The target was Na(+)-translocating NADH-quinone reductase subunit F.

Target sequence: MEFTEEELHYMAMNFIGEELQKMGFEFLAVNSKLKKHPQFVTYKKNEKNIFVLVQASLPPDDYTRLPAIASKMVAHAREQDARVWFAGVGITHADDLSRKPVKGEAYKLLFNGFNFLS

Starting nanobody sequence: EVQLVESGGGLVQPGGSLRLSCAASGFTFEPDIDIHWVRRAPGKGEELVARLFALPRLTYYADSVKGRFTISADISKNTAYLQMNSLRVEDTAVYYCARDADTDDELLGIEDELHWGQGTLVTVSS

Predicted structure:
């Protein structure tokens, strides 16, 4: 049984939210609905806020490829004196990275770090 | 009609505790609920106190309350809470709970439109 786009989005957001927390960030906004951006707005005392874009991708798509909204988000965040990071997350079957994940079976999240867009 | 109703305010001495409740009516909390607590002290503007984002489960606290206040929600009771400990005189305010208002905008900012409750007064005084 296949995951829905919304389920994949939540999986990626849960992973990235946990990563941001480990880095000492707190959250001013979390926008988990599809087509709403940015997915996170972070807070850390004495630092600029960061608008974080999160995108889930399935094989064979390149999970490191910047989302189409990236340039608009950079302009948008600049108006609010914030930085933009991108977190691309590949979601695959645990047994084969070229295979899509299946509900009820083990899966892997692939993440090559944040891309600092501004 | 969608409403958020706050309760649990009152008079308390410095160092004391209160638990505020925010009961939803006209809708049910979903597992992906976002709830915000905001306060307004006399003569001051609005201060964001705490936020709870349920999916993914994340929180925010203002520096002024960090370590003393805890936000939570009980989906089965359709209620959110703000546990306030070690209260100080400067915590005196009307406390409001809120949820994000619906919007068609795809590019969102730091300050979201909010749907507000009517507020509950907390007075911290010796």
């Amino acid at each position: 049984m296949e995951f829905t786009e919304e389920e994949l989005h939540y999986m990626a957001m849960n992973f990235i939210g946990e990563e941001l927390q480990k880095m000492g960030f707190e959250f001013l906004a979390v926008n988990s609905k599809l087509k709403k951006h940015p997915q996170f707005v972070t807070y850390k005392k004495n630092e600029k806020n960061i608008f974080v874009l999160v995108q889930a991708s399935l094989p064979p798509d390149d999970y490191t490829r910047l989302p189409a909204i990236a340039s608009k988000m950079v302009a948008h965040a600049r108006e609010q004196d914030a930085r933009v990071w991108f977190a691309g997350v590949g979601i695959t079957h645990a047994d084969d990275l070229s295979r899509k994940p299946v509900k009820g079976e083990a899966y892997k999240l692939l993440f090559n770090g944040f891309n600092f867009l501004s | 009609e969608v409403q958020l109703v706050e309760s649990g305010g009152g008079l308390v001495q410095p160092g004391g505790s209160l638990r505020l409740s925010c009961a939803a009516s006209g809708f049910t909390f979903e597992p992906d609920i976002d709830i915000h607590w905001v306060r307004r002290a006399p003569g001051k503007g609005e201060e964001l106190v705490a936020r709870l984002f349920a999916l993914p489960r994340l929180t925010y606290y203002a520096d002024s309350v960090k370590g003393r206040f805890t936000i939570s929600a009980d989906i089965s009771k359709n209620t959110a809470y703000l546990q306030m400990n070690s209260l100080r005189v400067e915590d005196t305010a009307v406390y409001y709970c809120a949820r994000d208002a619906d919007t068609d905008d795809e590019l969102l900012g730091i300050e979201d439109e909010l749907h507000w409750g009517q507020g509950t007064l907390v007075t911290v005084s010796s």

Every structure and every effect on binding described here was predicted by computer, and none was measured.

The first mutant, D105P in CDR3, came out far behind the starting sequence in the prediction. The backbone of binder Asp105 had formed a hydrogen bond with target Lys36, and with proline there the nanobody could not be placed reliably. Proline lacks an amide hydrogen and restricts the backbone, so it may have distorted this part of the loop.

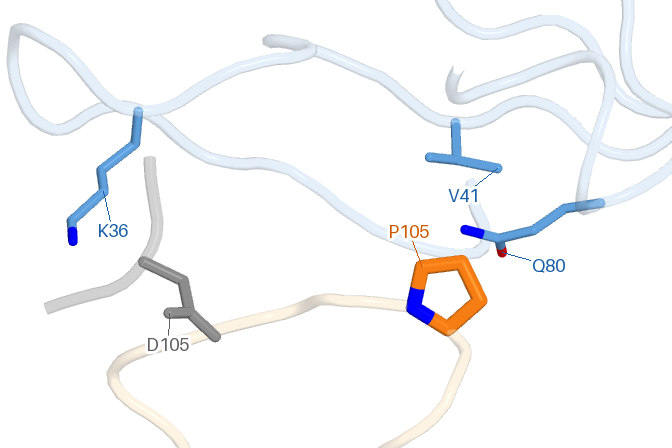
D105P laid onto the starting pose, with the old side chain in gray, the new one in orange and target Lys36, Val41 and Gln80 in blue. Dashes in these pictures mark polar contacts in a single prediction; only those that persist from model to model count as bonds in the text.

With D34N in CDR1, predicted binding was greatly improved. Binder Asp34 had only grazed target Val30, whereas asparagine formed a hydrogen bond with that residue's backbone. An amide can donate a hydrogen bond where a carboxylate cannot, and it is less costly to bury, which probably suited this target strand. The mutant became the parent sequence, on which the next swaps were made.

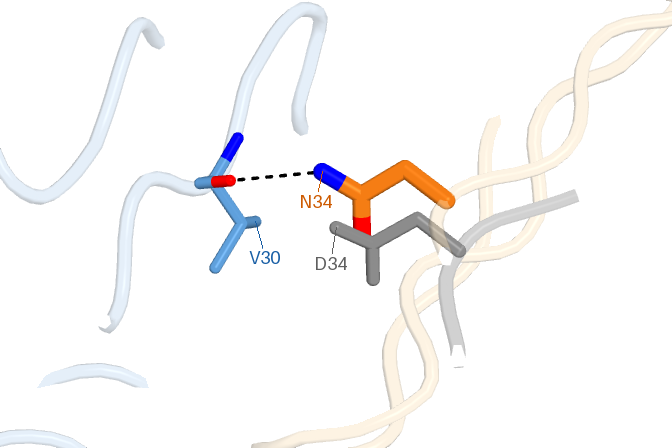
D34N beside target Val30.

The double swap L58N+E106A had a strongly negative predicted effect. In CDR2, Leu58 had rested against target Gln21, Phe27 and Phe40, of which asparagine retained only Phe27. In CDR3, alanine preserved the main-chain hydrogen bond to target His37 but gave up the contact of Glu106 with target Lys35. Loss of hydrophobic cover over the aromatic rings was a plausible cause, although neither swap was tested alone.

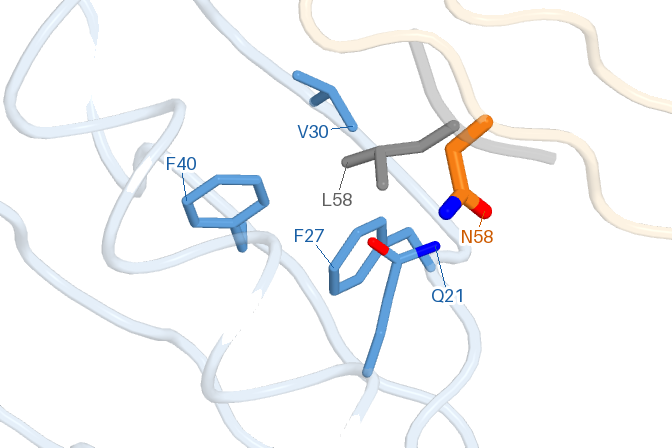
L58N with target Gln21, Phe27, Val30 and Phe40.

P56I in CDR2 was predicted to be helpful, and this mutant became the parent sequence. Proline had touched target Met13, Asn14 and Phe40, while isoleucine lay against Phe27 and Phe40, an aromatic pair likely to suit a branched hydrocarbon. Elsewhere, binder Asp32 gained a hydrogen bond and packing with target Tyr10 as some other CDR2 contacts fell away, so the benefit may have been partly indirect.

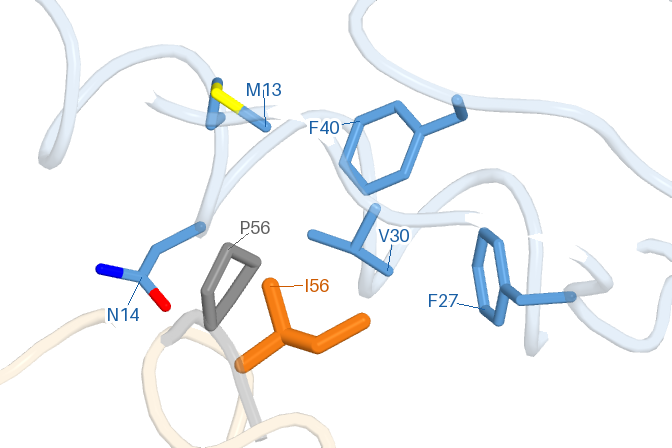
P56I among target Met13, Asn14, Phe27, Val30 and Phe40.

F53N, also in CDR2, was expected to hurt considerably. The binder's phenyl ring had covered target Phe27 and Val30, but asparagine reached only Val30, and binder Asp32 lost its hold on target Tyr10. A small polar group was apparently a poor substitute on this hydrophobic surface, despite new contacts from binder Arg51 and Leu58.

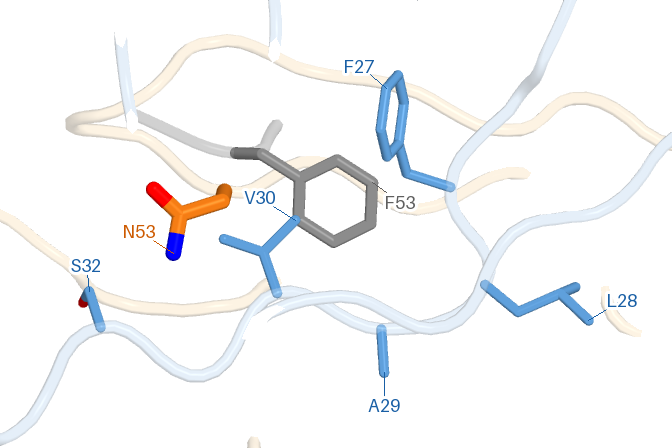
F53N facing target Phe27, Leu28, Ala29, Val30 and Ser32.

The CDR1 swap D32L reduced predicted binding. Binder Asp32 had made hydrogen bonds to target Tyr10 and Ser32 and a salt bridge to Lys33; leucine merely leaned on Tyr10. Hydroxyl and ammonium groups are natural partners for a carboxylate, and a new salt bridge from binder Asp102 to target Lys33 seemed not to cover the loss.

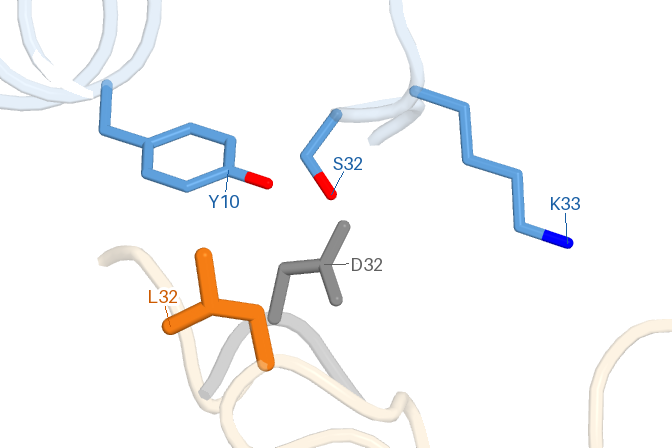
D32L with target Tyr10, Ser32 and Lys33.

N34R fell far behind the parent sequence in the prediction. The hydrogen bond to the backbone of target Val30 disappeared, leaving arginine in marginal contact with Val30 and Asn31. Since both aspartate and arginine fared much worse than asparagine, the position appeared to favor a compact, neutral hydrogen-bonding group.

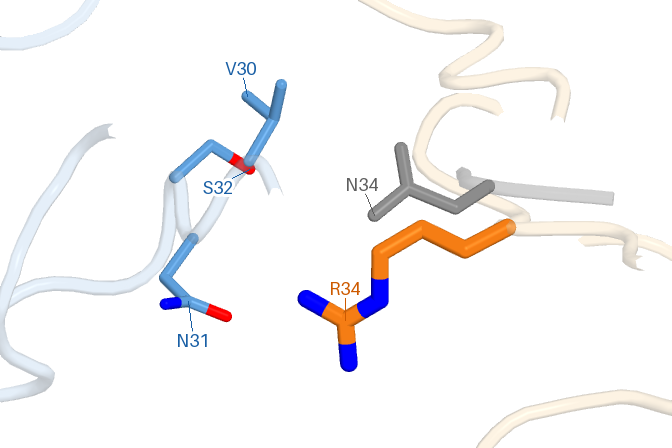
N34R near target Val30, Asn31 and Ser32.

D105Q was predicted to be harmless, but offered no advantage and was not kept. Glutamine maintained the backbone hydrogen bond to target Lys36. Set beside the proline result, this suggested that the main chain at binder position 105 mattered more than the charge of its side chain.

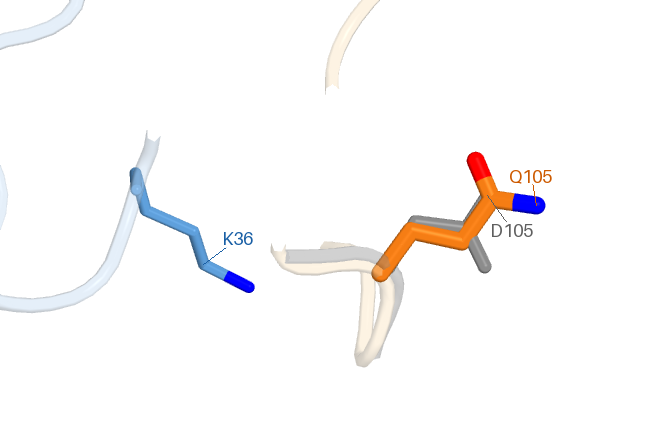
D105Q next to target Lys36.

The predicted effect of R51L in CDR2 was strongly negative. Binder Arg51 had formed a hydrogen bond with the backbone of target Leu28, and the mutant yielded no trustworthy model of the complex. Leucine has neither the reach nor the side-chain donors of arginine, so the swap may have removed an anchor on the target strand.

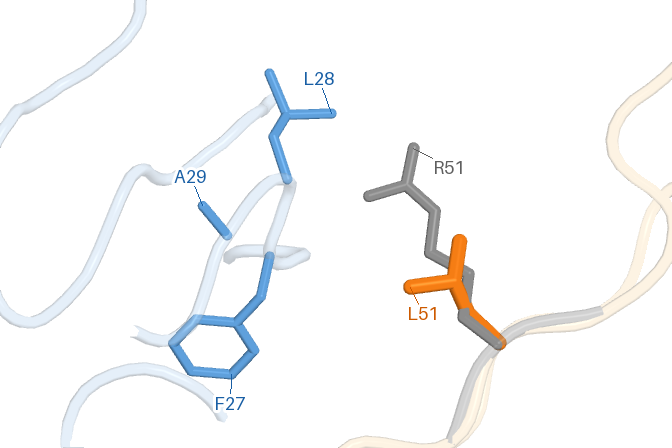
R51L laid onto the parent's pose, with target Phe27, Leu28 and Ala29.

L108A in CDR3 came out behind in the prediction. Alanine retained the backbone hydrogen bonds to target His37 and His76 and the contact with Lys36, but no longer reached Asn31. As the main-chain bonds survived, the bulk of leucine seemed to make a contribution of its own.

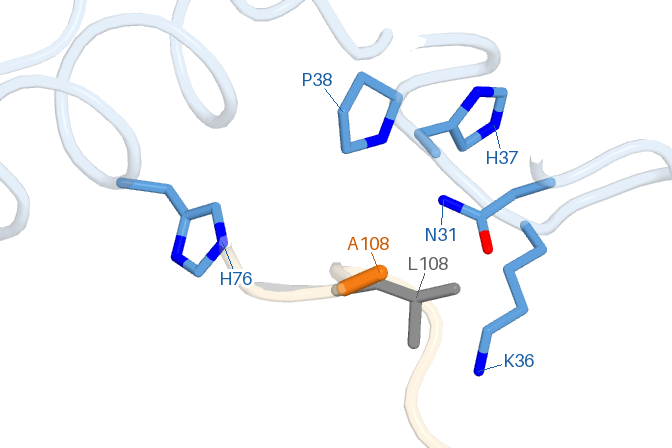
L108A among target Asn31, Lys36, His37, Pro38 and His76.

I110L left predicted binding essentially unchanged, and the parent sequence kept its isoleucine. Both CDR3 residues touched target Phe51 and bonded through their backbone to Gln80, although leucine exchanged packing against Val41 and Gln80 for contact with Asn49. This part of the target apparently accepted either shape of aliphatic side chain.

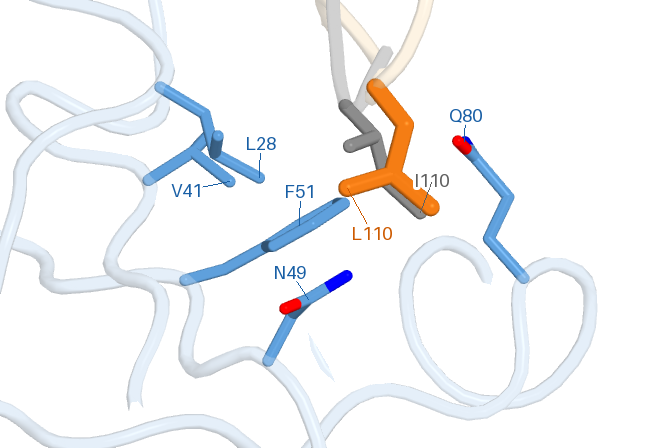
I110L with target Leu28, Val41, Asn49, Phe51 and Gln80.

R57G+D112P came out ahead in the prediction, and both swaps entered the parent sequence. Position 57 in CDR2 had no consistent contact with the target before or after. In CDR3, Asp112 had brushed target Asn31, and proline brushed Leu28 and Ala29 instead, while binder Leu108 gained packing against target His37. These small changes did not clearly explain the gain. Altered loop shape may have contributed, but neither swap could be credited separately.

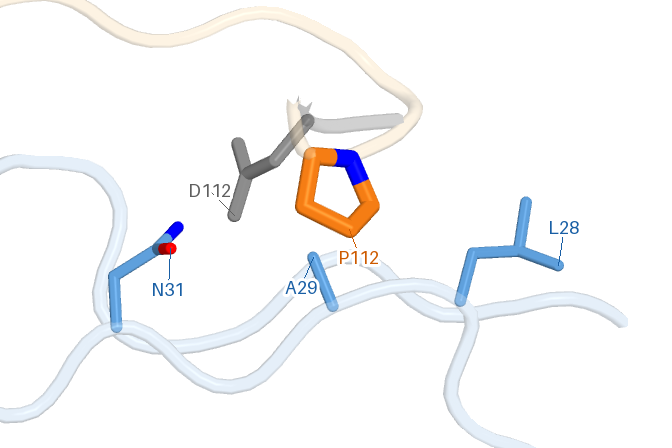
D112P near target Leu28, Ala29 and Asn31.

The predicted effect of E111A in CDR3 was neutral, and the swap was not carried forward. Binder Glu111 had made only glancing contact with target Leu28, and alanine made no lasting contact, consistent with a side chain that added little to the interface.

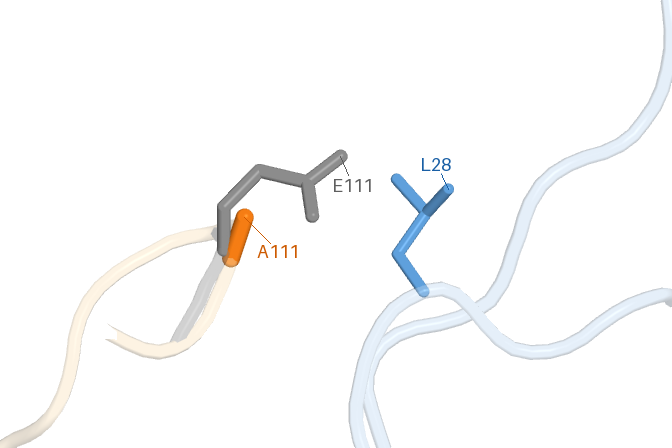
E111A beside target Leu28.

L107H was expected to hurt. In CDR3, Leu107 had lain against Lys72 and His76 on a target helix, and histidine kept both contacts while adding Met73. Next to it, binder Leu108 shifted its packing from target His37 to Lys36. Touching more of the helix thus brought no benefit, perhaps because a polar ring suited it less well than leucine.

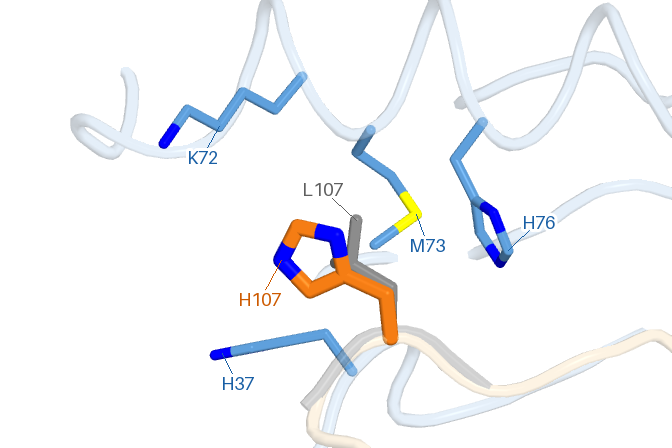
L107H with target His37, Lys72, Met73 and His76.

D100E in CDR3 sharply reduced predicted binding. Binder Asp100 had been in faint contact with target Val30 and Asn31, and glutamate had no persistent partner on the target. The contacts did not account for so large an effect; the longer side chain may have disturbed the conformation of the loop.

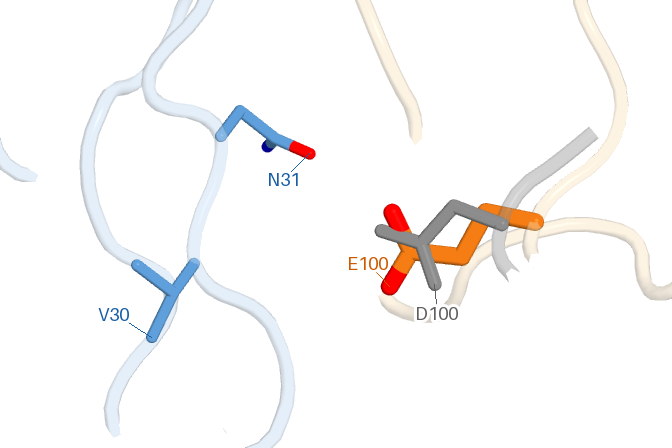
D100E near target Val30 and Asn31.

L55H in CDR2 was predicted to be harmful. Leucine had spanned Tyr10 and Met13 on a target helix, whereas histidine met only Tyr10. Binder Asp32 also lost its packing against target Tyr10 and its hydrogen bond to Ser32. The polar ring probably matched methionine poorly and may have unsettled the adjoining CDR1 contacts.

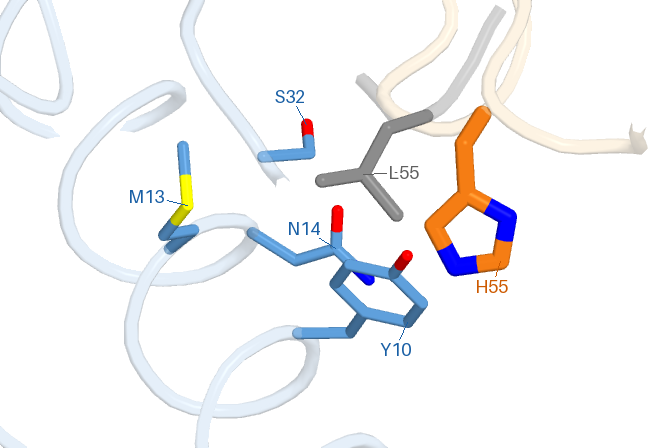
L55H with target Tyr10, Met13, Asn14 and Ser32.

The best design overall carried D34N+P56I+R57G+D112P. Its interface was modelled with confidence, and it came out far ahead of the starting sequence in the prediction.

Final sequence: EVQLVESGGGLVQPGGSLRLSCAASGFTFEPDINIHWVRRAPGKGEELVARLFALIGLTYYADSVKGRFTISADISKNTAYLQMNSLRVEDTAVYYCARDADTDDELLGIEPELHWGQGTLVTVSS

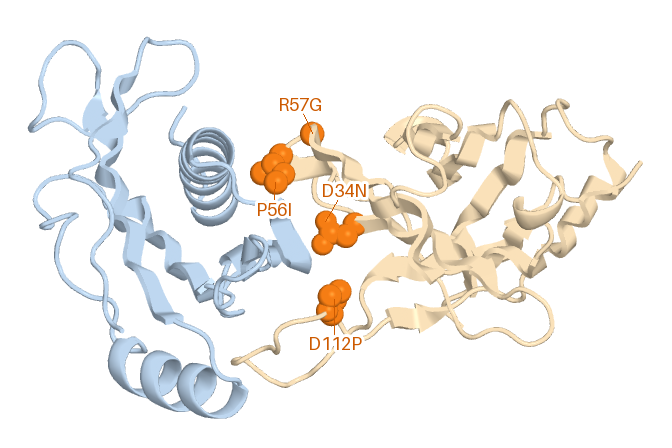
The whole final complex, with the target in pale blue, the binder in pale orange and the side chains that differ from the start as orange spheres.

Taken together, the predictions favored a binder that formed hydrogen bonds to the target's backbone and covered the hydrophobic surface beside it. Binder Arg51 and Asn34 supplied those bonds at target Leu28 and Val30. Nonpolar side chains at binder positions 53, 55, 56 and probably 58 suited the patch formed by target Tyr10, Met13, Phe27, Val30 and Phe40, while a carboxylate at binder position 32 suited target Tyr10, Ser32 and Lys33. In CDR3, the preference was for a main chain able to bond to target Lys36, His37, His76 and Gln80, with leucines at positions 107 and 108 and either isoleucine or leucine at 110. Binder Gly57 and Pro112 were supported only as a pair.

The predictions argued against charge at binder position 34, polar replacements for the hydrophobic contact residues, a trimmed side chain at 108, leucine at 32 or 51, and proline at 105. Glutamine at 105 and alanine at 111 were tolerated, but sparse contact did not guarantee tolerance: even lengthening binder Asp100 to glutamate was strongly disfavored.